# Mutating an antibody against a phage protein

The target is a phage protein, or possibly one domain of it: MGKLKGITVTLVDKTISGKDPFGNPIKVDFDIKIENVLVAPATTEDITNQLSLTGKKVEYILAIPKGDKHDWEDKEVCFFDKKWRTVGLALEGIEELIPLEWNKKVMVERYE

The starting binder is an antibody Fv with a heavy and a light chain: VH: QVQLQESGPGLVKPSQTLSLTCSFSGFSINSLLVLNGWIRQPSGKGLEWLAYIYFDGYELYNPSLKSRLTISKDTSKNQVSLKITSVTAADTAVYFCARADDSEEHYWGQGTLVTVSS VL: DIQMTQSTSSLSASVGDRVTITCRASQRIKNYVAWYQQKPGKAVKLLIYYASNLASGVPSRFSGSGSGTDYTLTISSLQQEDFATYFCQQNVTWPLTFGQGTKLEIK

The predicted pose of the binder on its target:
């Protein structure tokens, strides 16, 4: 059946697990499964622009399903049995222009 | 600059298959969340959306015509094609290729007339 | 499917006139309506989306309004280049559907 479907990715975020002896928050990694994420190779234009702006080589662009409220800036993401890091800000499209199931785009580079 | 150029047969006989091709320049048809496809306008009538194809090959069809439509793409040529089988005089129209996404970058070609006549 | 109806097929006006073109949906569409301008031999141009948002590069004399099932496109002071056919389109759900068009002609 020809329905457009994404994959599950893991977003690694931070949460507070307590305080150190000086009262400072201790942050630990927290894995968040995000289902139905579309993955496409970055275009030549995206790669060139990001290399010029940030010095980073973007490999993929992710489309995030509507309703996501997570912070995607400077995060580790896992898919294809590899680690990736987000580059720049998540870009929200104008959902009122066409009825799509995805509204955010996030660029990623290879992590390590 | 973005350009969309339709190519079609001009004249098609009833019961035959109508084939159209759109050549795109200035962007890739495989850009994320971009849809490329076809809209038609019979003479003196309104616009009818026919089909879109997603960047990864997923196909959307107008349900009223789905049994007769096939949309496809050729990534190496940056082209999108449409076939309409078993045409009748009701398929006489100007056929536009179009690009849409979740930005204001919605582009249409200038259209190509296809006449179905004996 | 959602029907879009433009009850006026042709409208005559003079340069400088205020013109209003209407569009009605067969059900509520939550402002998910776009307006397009069509001229012979030219690419169709997006003017308005989400009922009232002006697309980039579109002159400010164009505006859109409406809610529920009833929507309008307004040209506040008609210019020579505005003589064209105007279509509304719903984009709340598939299949995308268009109004029949309103041709704006020189009076």
């Amino acid at each position: 059946m020809g329905k457009l479907k994404g994959i599950t990715v893991t977003l690694v975020d931070k949460t507070i697990s307590g305080k150190d002896p000086f009262g400072n928050p201790i942050k630990v990694d927290f894995d968040i499964k995000i289902e139905n994420v579309l993955v496409a190779p970055a275009t030549t234009e995206d790669i060139t622009n990001q290399l010029s702006l940030t010095g980073k080589k973007v490999e993929y662009i992710l489309a995030i399903p509507k309703g996501d409220k997570h912070d995607w800036e400077d995060k580790e993401v896992c898919f294809f049995d590899k680690k990736w890091r987000t580059v720049g800000l998540a870009l929200e499209g104008i959902e009122e222009l066409i009825p799509l199931e995805w509204n955010k785009k996030v660029m990623v580079e290879r992590y390590e | 600059q973005v350009q969309l150029q339709e190519s079609g047969p001009g004249l098609v006989k009833p019961s035959q298959t109508l084939s159209l091709t759109c050549s795109f320049s200035g962007f890739s048809i495989n850009s994320l969340l971009v849809l490329n496809g076809w809209i038609r306008q019979p003479s003196g009538k309104g616009l009818e959306w026919l089909a879109y194809i997603y960047f990864d090959g997923y196909e959307l069809y107008n349900p009223s015509l789905k049994s007769r439509l096939t949309i496809s793409k050729d990534t190496s040529k940056n082209q999108v094609s449409l076939k309409i089988t078993s045409v009748t005089a009701a398929d006489t129209a100007v056929y536009f290729c179009a690009r849409a996404d979740d930005s204001e970058e919605h582009y249409w070609g200038q259209g190509t007339l296809v006449t179905v006549s004996s | 499917d959602i029907q879009m109806t433009q009850s006026t097929s042709s409208l005559s006006a003079s340069v400088g006139d205020r013109v209003t073109i209407t569009c009605r949906a067969s059900q509520r569409i939550k402002n998910y309506v776009a307006w397009y301008q069509q001229k012979p031999g030219k690419a169709v141009k997006l003017l308005i989306y989400y009922a009232s948002n002006l697309a980039s590069g579109v002159p400010s004399r164009f505006s859109g309004s409406g809610s529920g099932t009833d929507y309008t496109l307004t040209i506040s002071s008609l210019q020579q280049e505005d003589f064209a056919t105007y279509f509304c389109q719903q984009n709340v759900t598939w299949p995308l559907t268009f109004g029949q068009g309103t041709k704006l002609e020189i009076k």

Numbering runs sequentially along each chain, not by an antibody scheme. Binder residues are marked heavy or light, and unmarked residues belong to the target.

The heavy chain covers a largely hydrophobic patch formed by the target's strand residues Leu38, Ala40, Ile61 and Ala63 and loop residues Leu100 and Trp102, with Lys105 alongside. The light chain meets a helix carrying Glu96 and Leu97, and the loop that follows through Ile98 and Pro99.

All structures and binding effects here come from computer prediction, not from laboratory measurement. Each mutant is built on and compared with the reference, the best design so far.

## 1. Light N91A

Light N91A is predicted to bind worse. Light Asn91, in CDR-L3, hydrogen-bonds to the backbone of the target's Glu96 and Leu97. Alanine still rests against Leu97, but its side chain cannot form those bonds, which probably explains the loss.

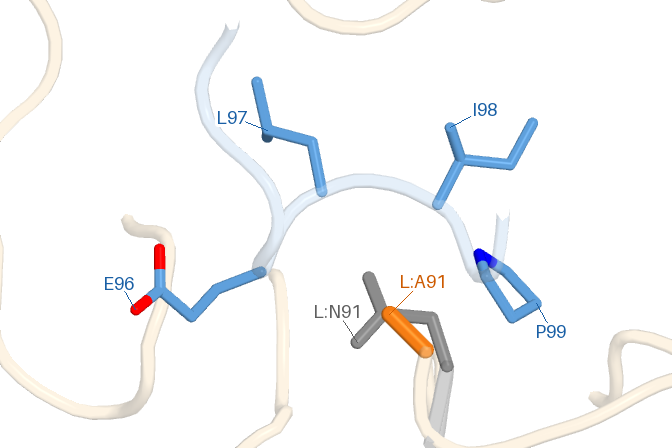
Light N91A beside target Glu96 to Pro99, with the old side chain gray, the new one orange and the target's residues blue. Throughout, dashed lines are the polar contacts of just the one model drawn; the text follows the consensus of the predictions, so the two can differ.

## 2. Heavy L60E

Heavy L60E brings a large predicted loss. Heavy Leu60, in CDR-H2, has no consistent target contact, yet with glutamate the complex cannot be modelled reliably. The contacts do not explain why.

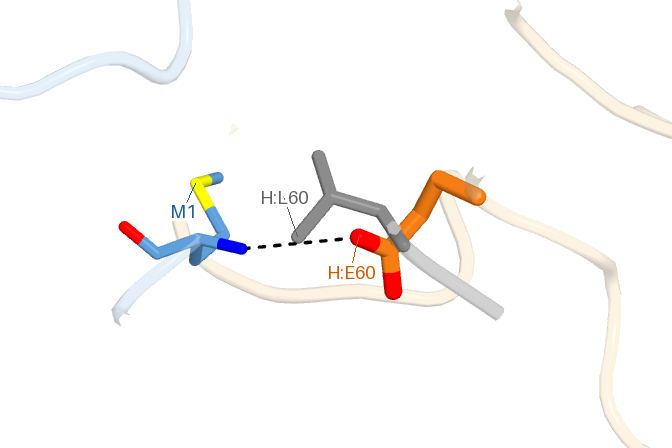
Heavy L60E near target Met1.

## 3. Light V92I

Light V92I is predicted to be tolerated, without improving on the reference. Both valine and isoleucine only graze the target's Pro99 from CDR-L3, so the extra carbon seems to have little to do.

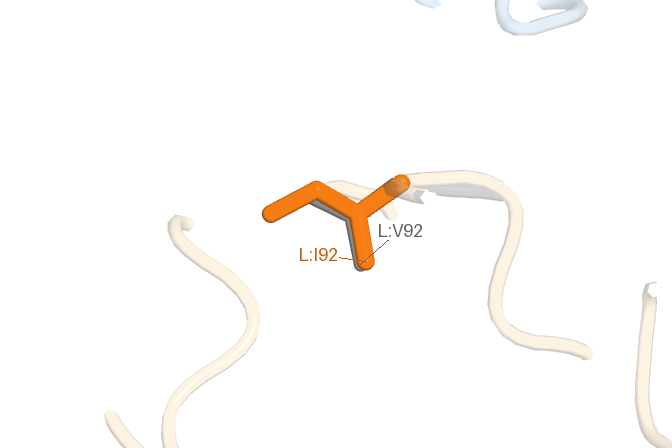
Light V92I, with no target residue close enough to draw.

## 4. Heavy F55L

Heavy F55L is predicted to be very damaging. Heavy Phe55, in CDR-H2, lies against the target's Leu38 and Ala40, whereas the mutant has no convincing placement. Leucine is also hydrophobic, suggesting that this strand needs the ring's broad, flat surface.

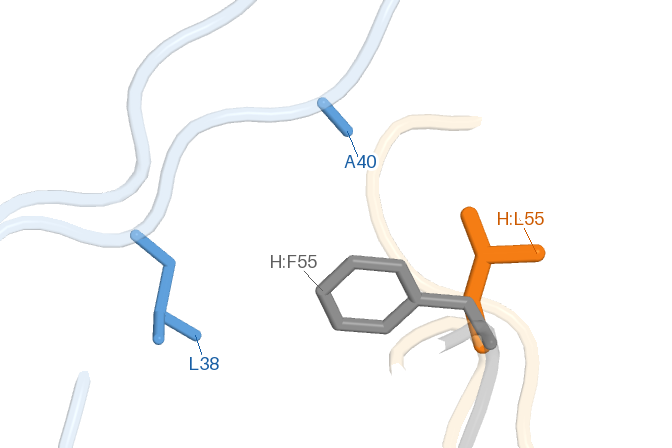
Heavy F55L overlaid on the reference pose, with target Leu38 and Ala40.

## 5. Light N91G

With light N91G, the antibody is predicted to bind far worse, and no dependable complex emerges. Like alanine, glycine cannot supply side-chain hydrogen bonds to the target helix. It also leaves no side chain against Leu97 and may loosen CDR-L3, plausibly deepening the loss.

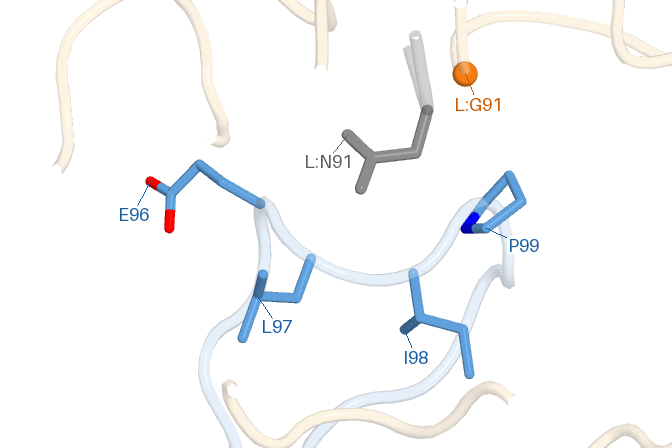
Light N91G beside target Glu96 to Pro99.

## 6. Heavy L32I and heavy E104P

Combining heavy L32I with heavy E104P gives a large predicted loss and an uncertain pose. In the reference, heavy Leu32 of CDR-H1 nestles among Ala40, Ile61, Ala63 and Lys105, while heavy Glu104 of CDR-H3 skims Ile94 and Leu97. Isoleucine's branching may fit poorly, or proline may distort its loop; the effects cannot be separated.

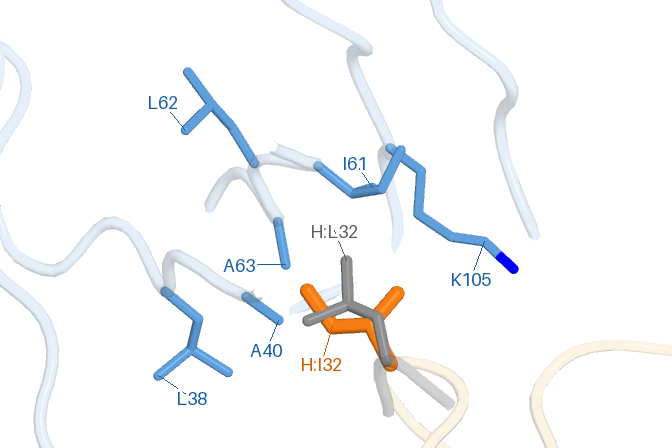
Heavy L32I among target Leu38, Ala40, Ile61, Ala63 and Lys105.

## 7. Heavy Y58V and light N53K

Heavy Y58V with light N53K leaves predicted binding about the same, so neither is kept. Heavy Val58 in CDR-H2 still touches Gly2, Lys3 and Leu4, but loses tyrosine's hydrogen bond to the Gly2 backbone. A new backbone bond between heavy Glu59 and Gly2 may compensate. Light position 53, in CDR-L2, makes no lasting contact either way.

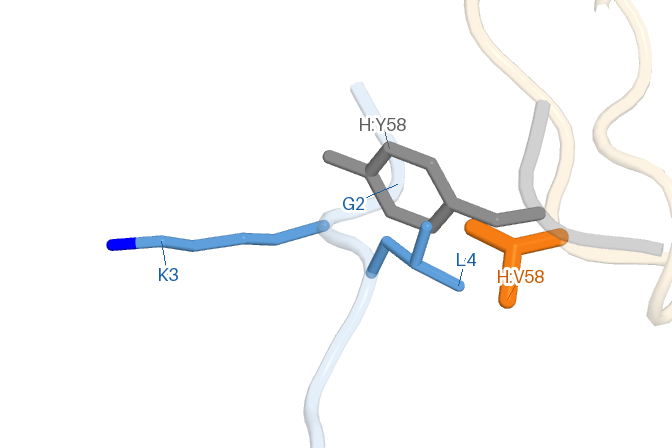
Heavy Y58V beside target Gly2, Lys3 and Leu4.

## 8. Heavy L33V and heavy D102W

The mutant carrying heavy L33V and heavy D102W is predicted to bind much worse and cannot be placed reliably. Heavy Leu33 in CDR-H1 normally contacts Ala63, Leu100, Trp102 and Lys105. Heavy Asp102 in CDR-H3 sits against Gly93, shares a backbone hydrogen bond with Ile94 and forms a salt bridge with Lys105. Valine may be too short, tryptophan too bulky, or both.

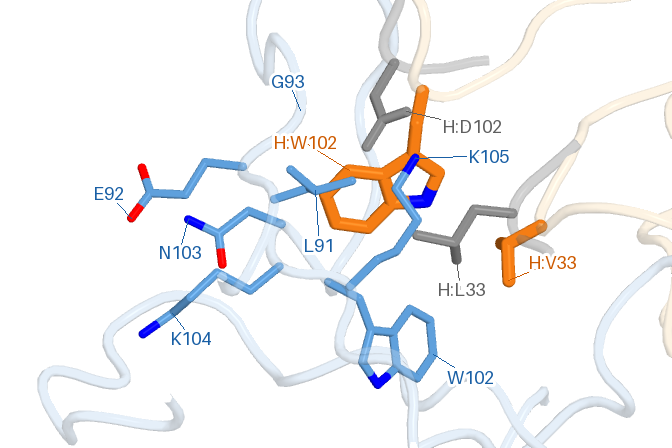
Heavy D102W and heavy L33V overlaid on the reference pose, near target Gly93, Trp102 and Lys105.

## 9. Heavy Y54F

Heavy Y54F is predicted to bind better and becomes the reference. In CDR-H2, heavy Tyr54 touches Leu4 and Leu100, whereas phenylalanine meets Leu38, Leu100 and Trp102. Removing the polar hydroxyl probably lets the ring settle into this hydrophobic cluster, although heavy Leu33 gives up its contact with Leu100.

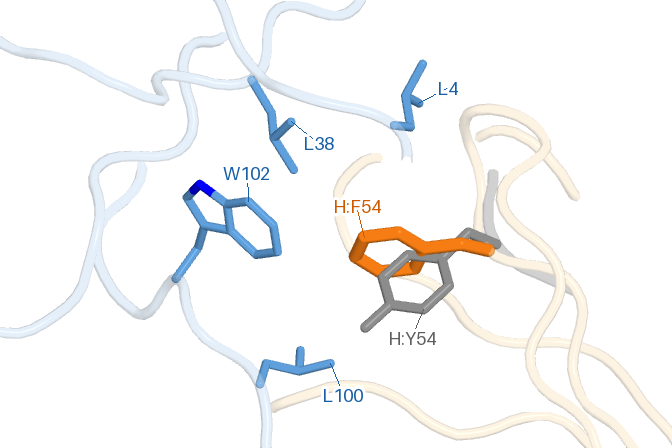
Heavy Y54F among target Leu4, Leu38, Leu100 and Trp102.

## 10. Heavy F54V and heavy H106F

Together, heavy F54V and heavy H106F are predicted to be severely damaging, leaving the pose unresolved. Valine probably cannot span Leu38, Leu100 and Trp102 as the ring does. However, replacing heavy His106, which leans on Leu97 from CDR-H3, could also be responsible.

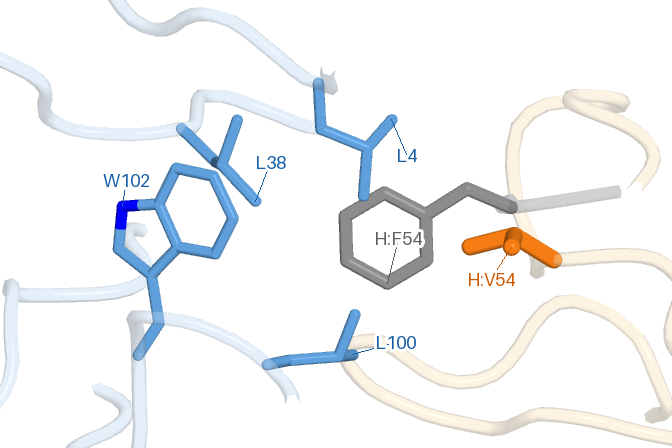
Heavy F54V with target Leu4, Leu38, Leu100 and Trp102.

## 11. Heavy F54W and heavy E104L

Heavy F54W plus heavy E104L produces a steep predicted loss, with no trustworthy complex to inspect. Tryptophan may overfill the space between Leu38, Leu100 and Trp102. Heavy Glu104 is only marginally at the interface, but its replacement may contribute too.

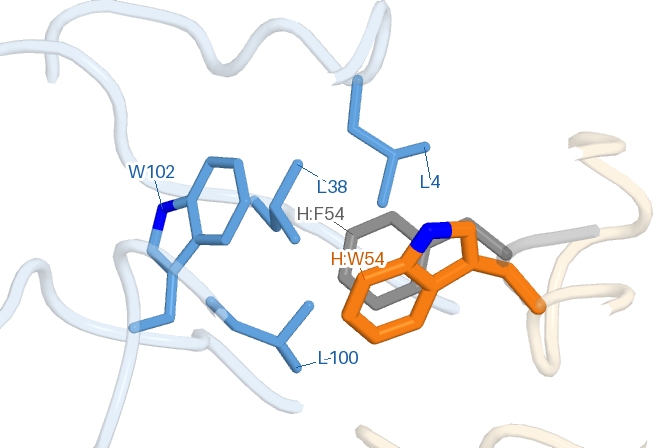
Heavy F54W with target Leu4, Leu38, Leu100 and Trp102.

## 12. Heavy D102N

Heavy D102N is predicted to be roughly neutral, and the reference keeps aspartate. Asparagine preserves the Gly93 contact and the backbone bond to Ile94, exchanging the Lys105 salt bridge for a hydrogen bond to the target's Asn103. The backbone of heavy Leu32 also gains a bond to Lys105. The charge therefore appears replaceable by other polar contacts.

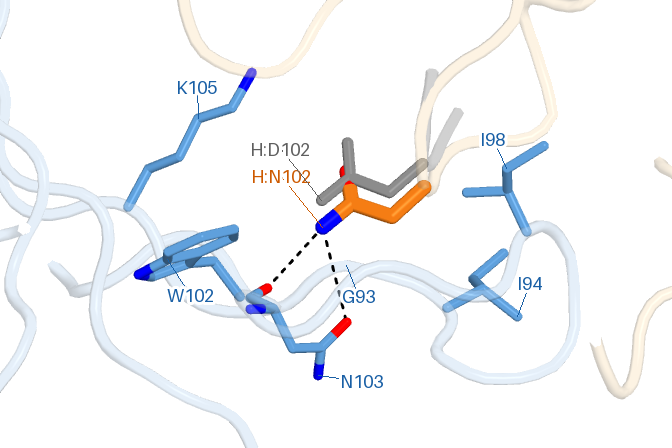
Heavy D102N near target Gly93, Ile94, Asn103 and Lys105.

## 13. Light Y32K

For light Y32K, the result is a large predicted loss. Light Tyr32 in CDR-L1 rests on Glu96. Lysine could in principle pair with that glutamate, but the mutant finds no clear binding position, suggesting that the ring's packing matters more than an opposite charge.

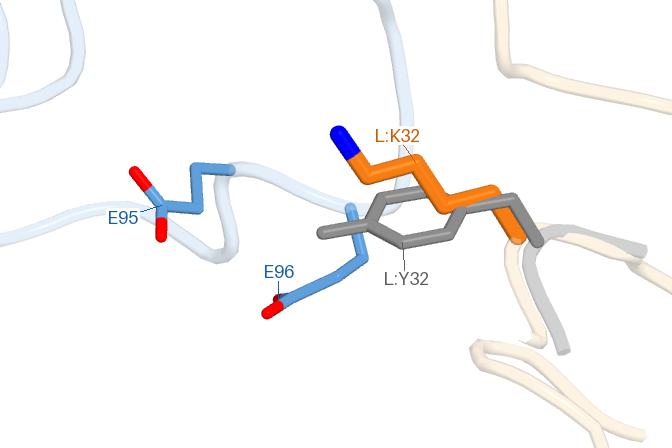
Light Y32K beside target Glu95 and Glu96.

## 14. Heavy S31T

Heavy S31T is predicted to be advantageous and joins the reference. Heavy Ser31 in CDR-H1 just brushes Thr43, threonine holds no consistent contact, and heavy Phe55 loses touch with Ala40. These contacts do not account for the gain.

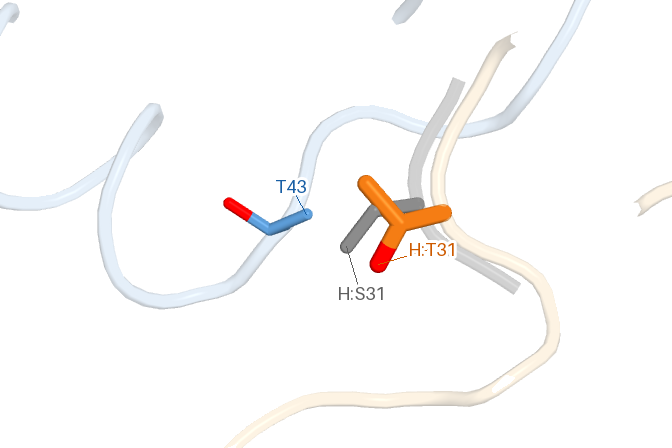
Heavy S31T near target Thr43.

## 15. Heavy D102Y

Heavy D102Y is predicted to bind far worse, with no well-defined complex. Aspartate and asparagine both fit against Gly93 while their backbone bonds to Ile94. An aromatic ring probably crowds that close approach, which would also fit the double mutant containing tryptophan here.

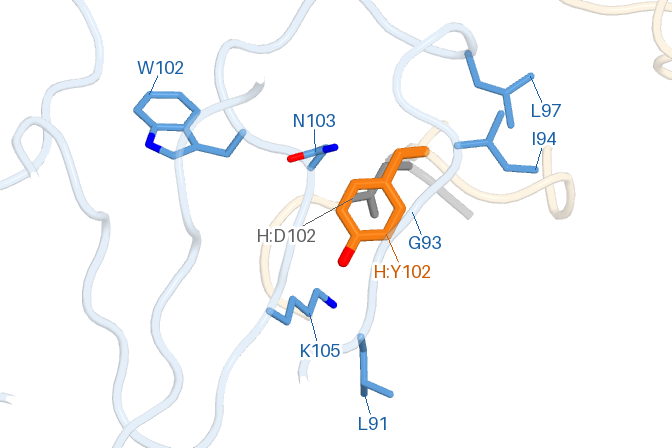
Heavy D102Y near target Gly93, Ile94, Asn103 and Lys105.

## 16. Light N53K and light N91T

Light N53K with light N91T yields a predicted gain, and both are carried forward. Light Thr91 keeps the hydrogen bond to the Glu96 backbone and still lies against Leu97, though without bonding to it. Light Lys53 has no stable target partner, and heavy Phe55 regains Ala40. Light N53K appeared earlier in a neutral pair, hinting that threonine matters more, but neither mutation is tested alone.

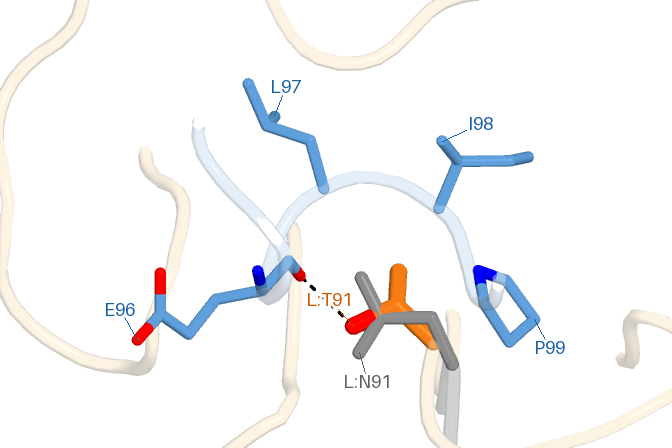
Light N91T beside target Glu96 to Pro99.

## 17. Heavy F54Y and heavy D101G

Pairing heavy F54Y with heavy D101G is predicted to be highly damaging. Heavy Phe54 by now reaches Leu4, Leu38, Leu100 and Trp102; tyrosine retains only Leu4 and Leu100. Heavy position 101 stays peripheral, but its neighbor heavy Asp102 loses the Gly93 contact and the Ile94 backbone bond. Heavy Phe55 leaves Ala40 and, with heavy Asp56, meets Leu4, while heavy Leu33 picks up Ile94. Restoring the hydroxyl likely undoes the earlier gain, and glycine may add to the cost by loosening CDR-H3.

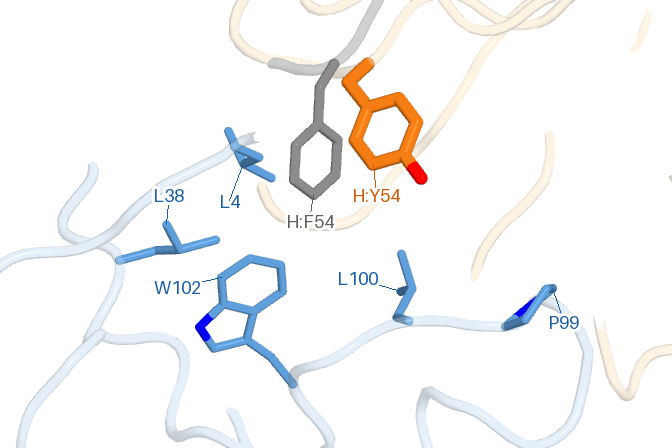
Heavy F54Y among target Leu4, Leu38, Pro99, Leu100 and Trp102.

## 18. Heavy L33Y

Heavy L33Y leads to a large predicted loss, and its placement on the target is uncertain. Heavy Leu33 tucks in beside Ala63, Trp102 and Lys105, where a longer, rigid ring with a polar tip probably lacks room.

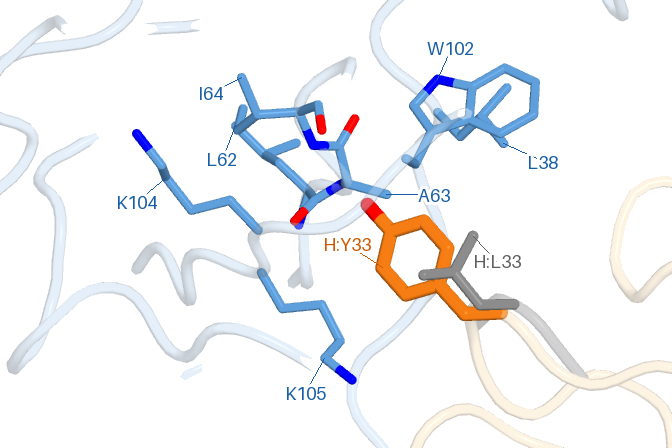
Heavy L33Y overlaid on the reference pose, near target Leu38, Ala63, Trp102 and Lys105.

## What this target wants

The best design is mutant 16, carrying heavy S31T, heavy Y54F, light N53K and light N91T. It is predicted to bind far better than the starting antibody, and its interface is modelled with confidence.

Its sequence is: VH: QVQLQESGPGLVKPSQTLSLTCSFSGFSINTLLVLNGWIRQPSGKGLEWLAYIFFDGYELYNPSLKSRLTISKDTSKNQVSLKITSVTAADTAVYFCARADDSEEHYWGQGTLVTVSS VL: DIQMTQSTSSLSASVGDRVTITCRASQRIKNYVAWYQQKPGKAVKLLIYYASKLASGVPSRFSGSGSGTDYTLTISSLQQEDFATYFCQQTVTWPLTFGQGTKLEIK

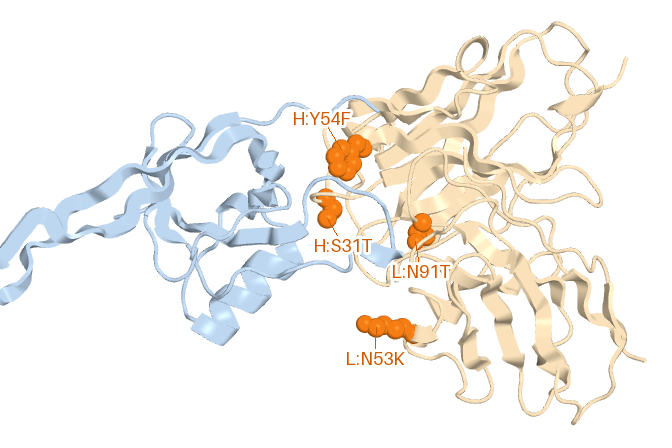
The final complex, with the target pale blue, the binder pale orange and side chains that differ from the start as orange spheres.

On the target's hydrophobic patch, the predictions favor closely fitted nonpolar side chains: leucines at heavy 32 and 33, and phenylalanines at heavy 54 and 55. Single mutations argue against tyrosine at heavy 33 or 54 and leucine at heavy 55. Other replacements here also fare poorly, but only appear in pairs, so their individual costs are unknown.

Beside Gly93 and Ile94, the predictions favor a compact polar residue at heavy 102, either aspartate or asparagine, with its backbone hydrogen bond intact. Along the helix, they favor tyrosine at light 32 and a small hydrogen-bond donor at light 91, such as threonine or asparagine. Light Tyr49, Tyr50, Trp94 and Leu96 also line this helix and its adjoining loops, but remain untested.

Heavy 58 and light 92 look more forgiving, while threonine at heavy 31 is preferred for reasons the contacts do not reveal. The predictions advise against aromatic bulk at heavy 102, alanine or glycine at light 91, lysine at light 32 and glutamate at heavy 60, where leucine touches the target's Met1 in the final model.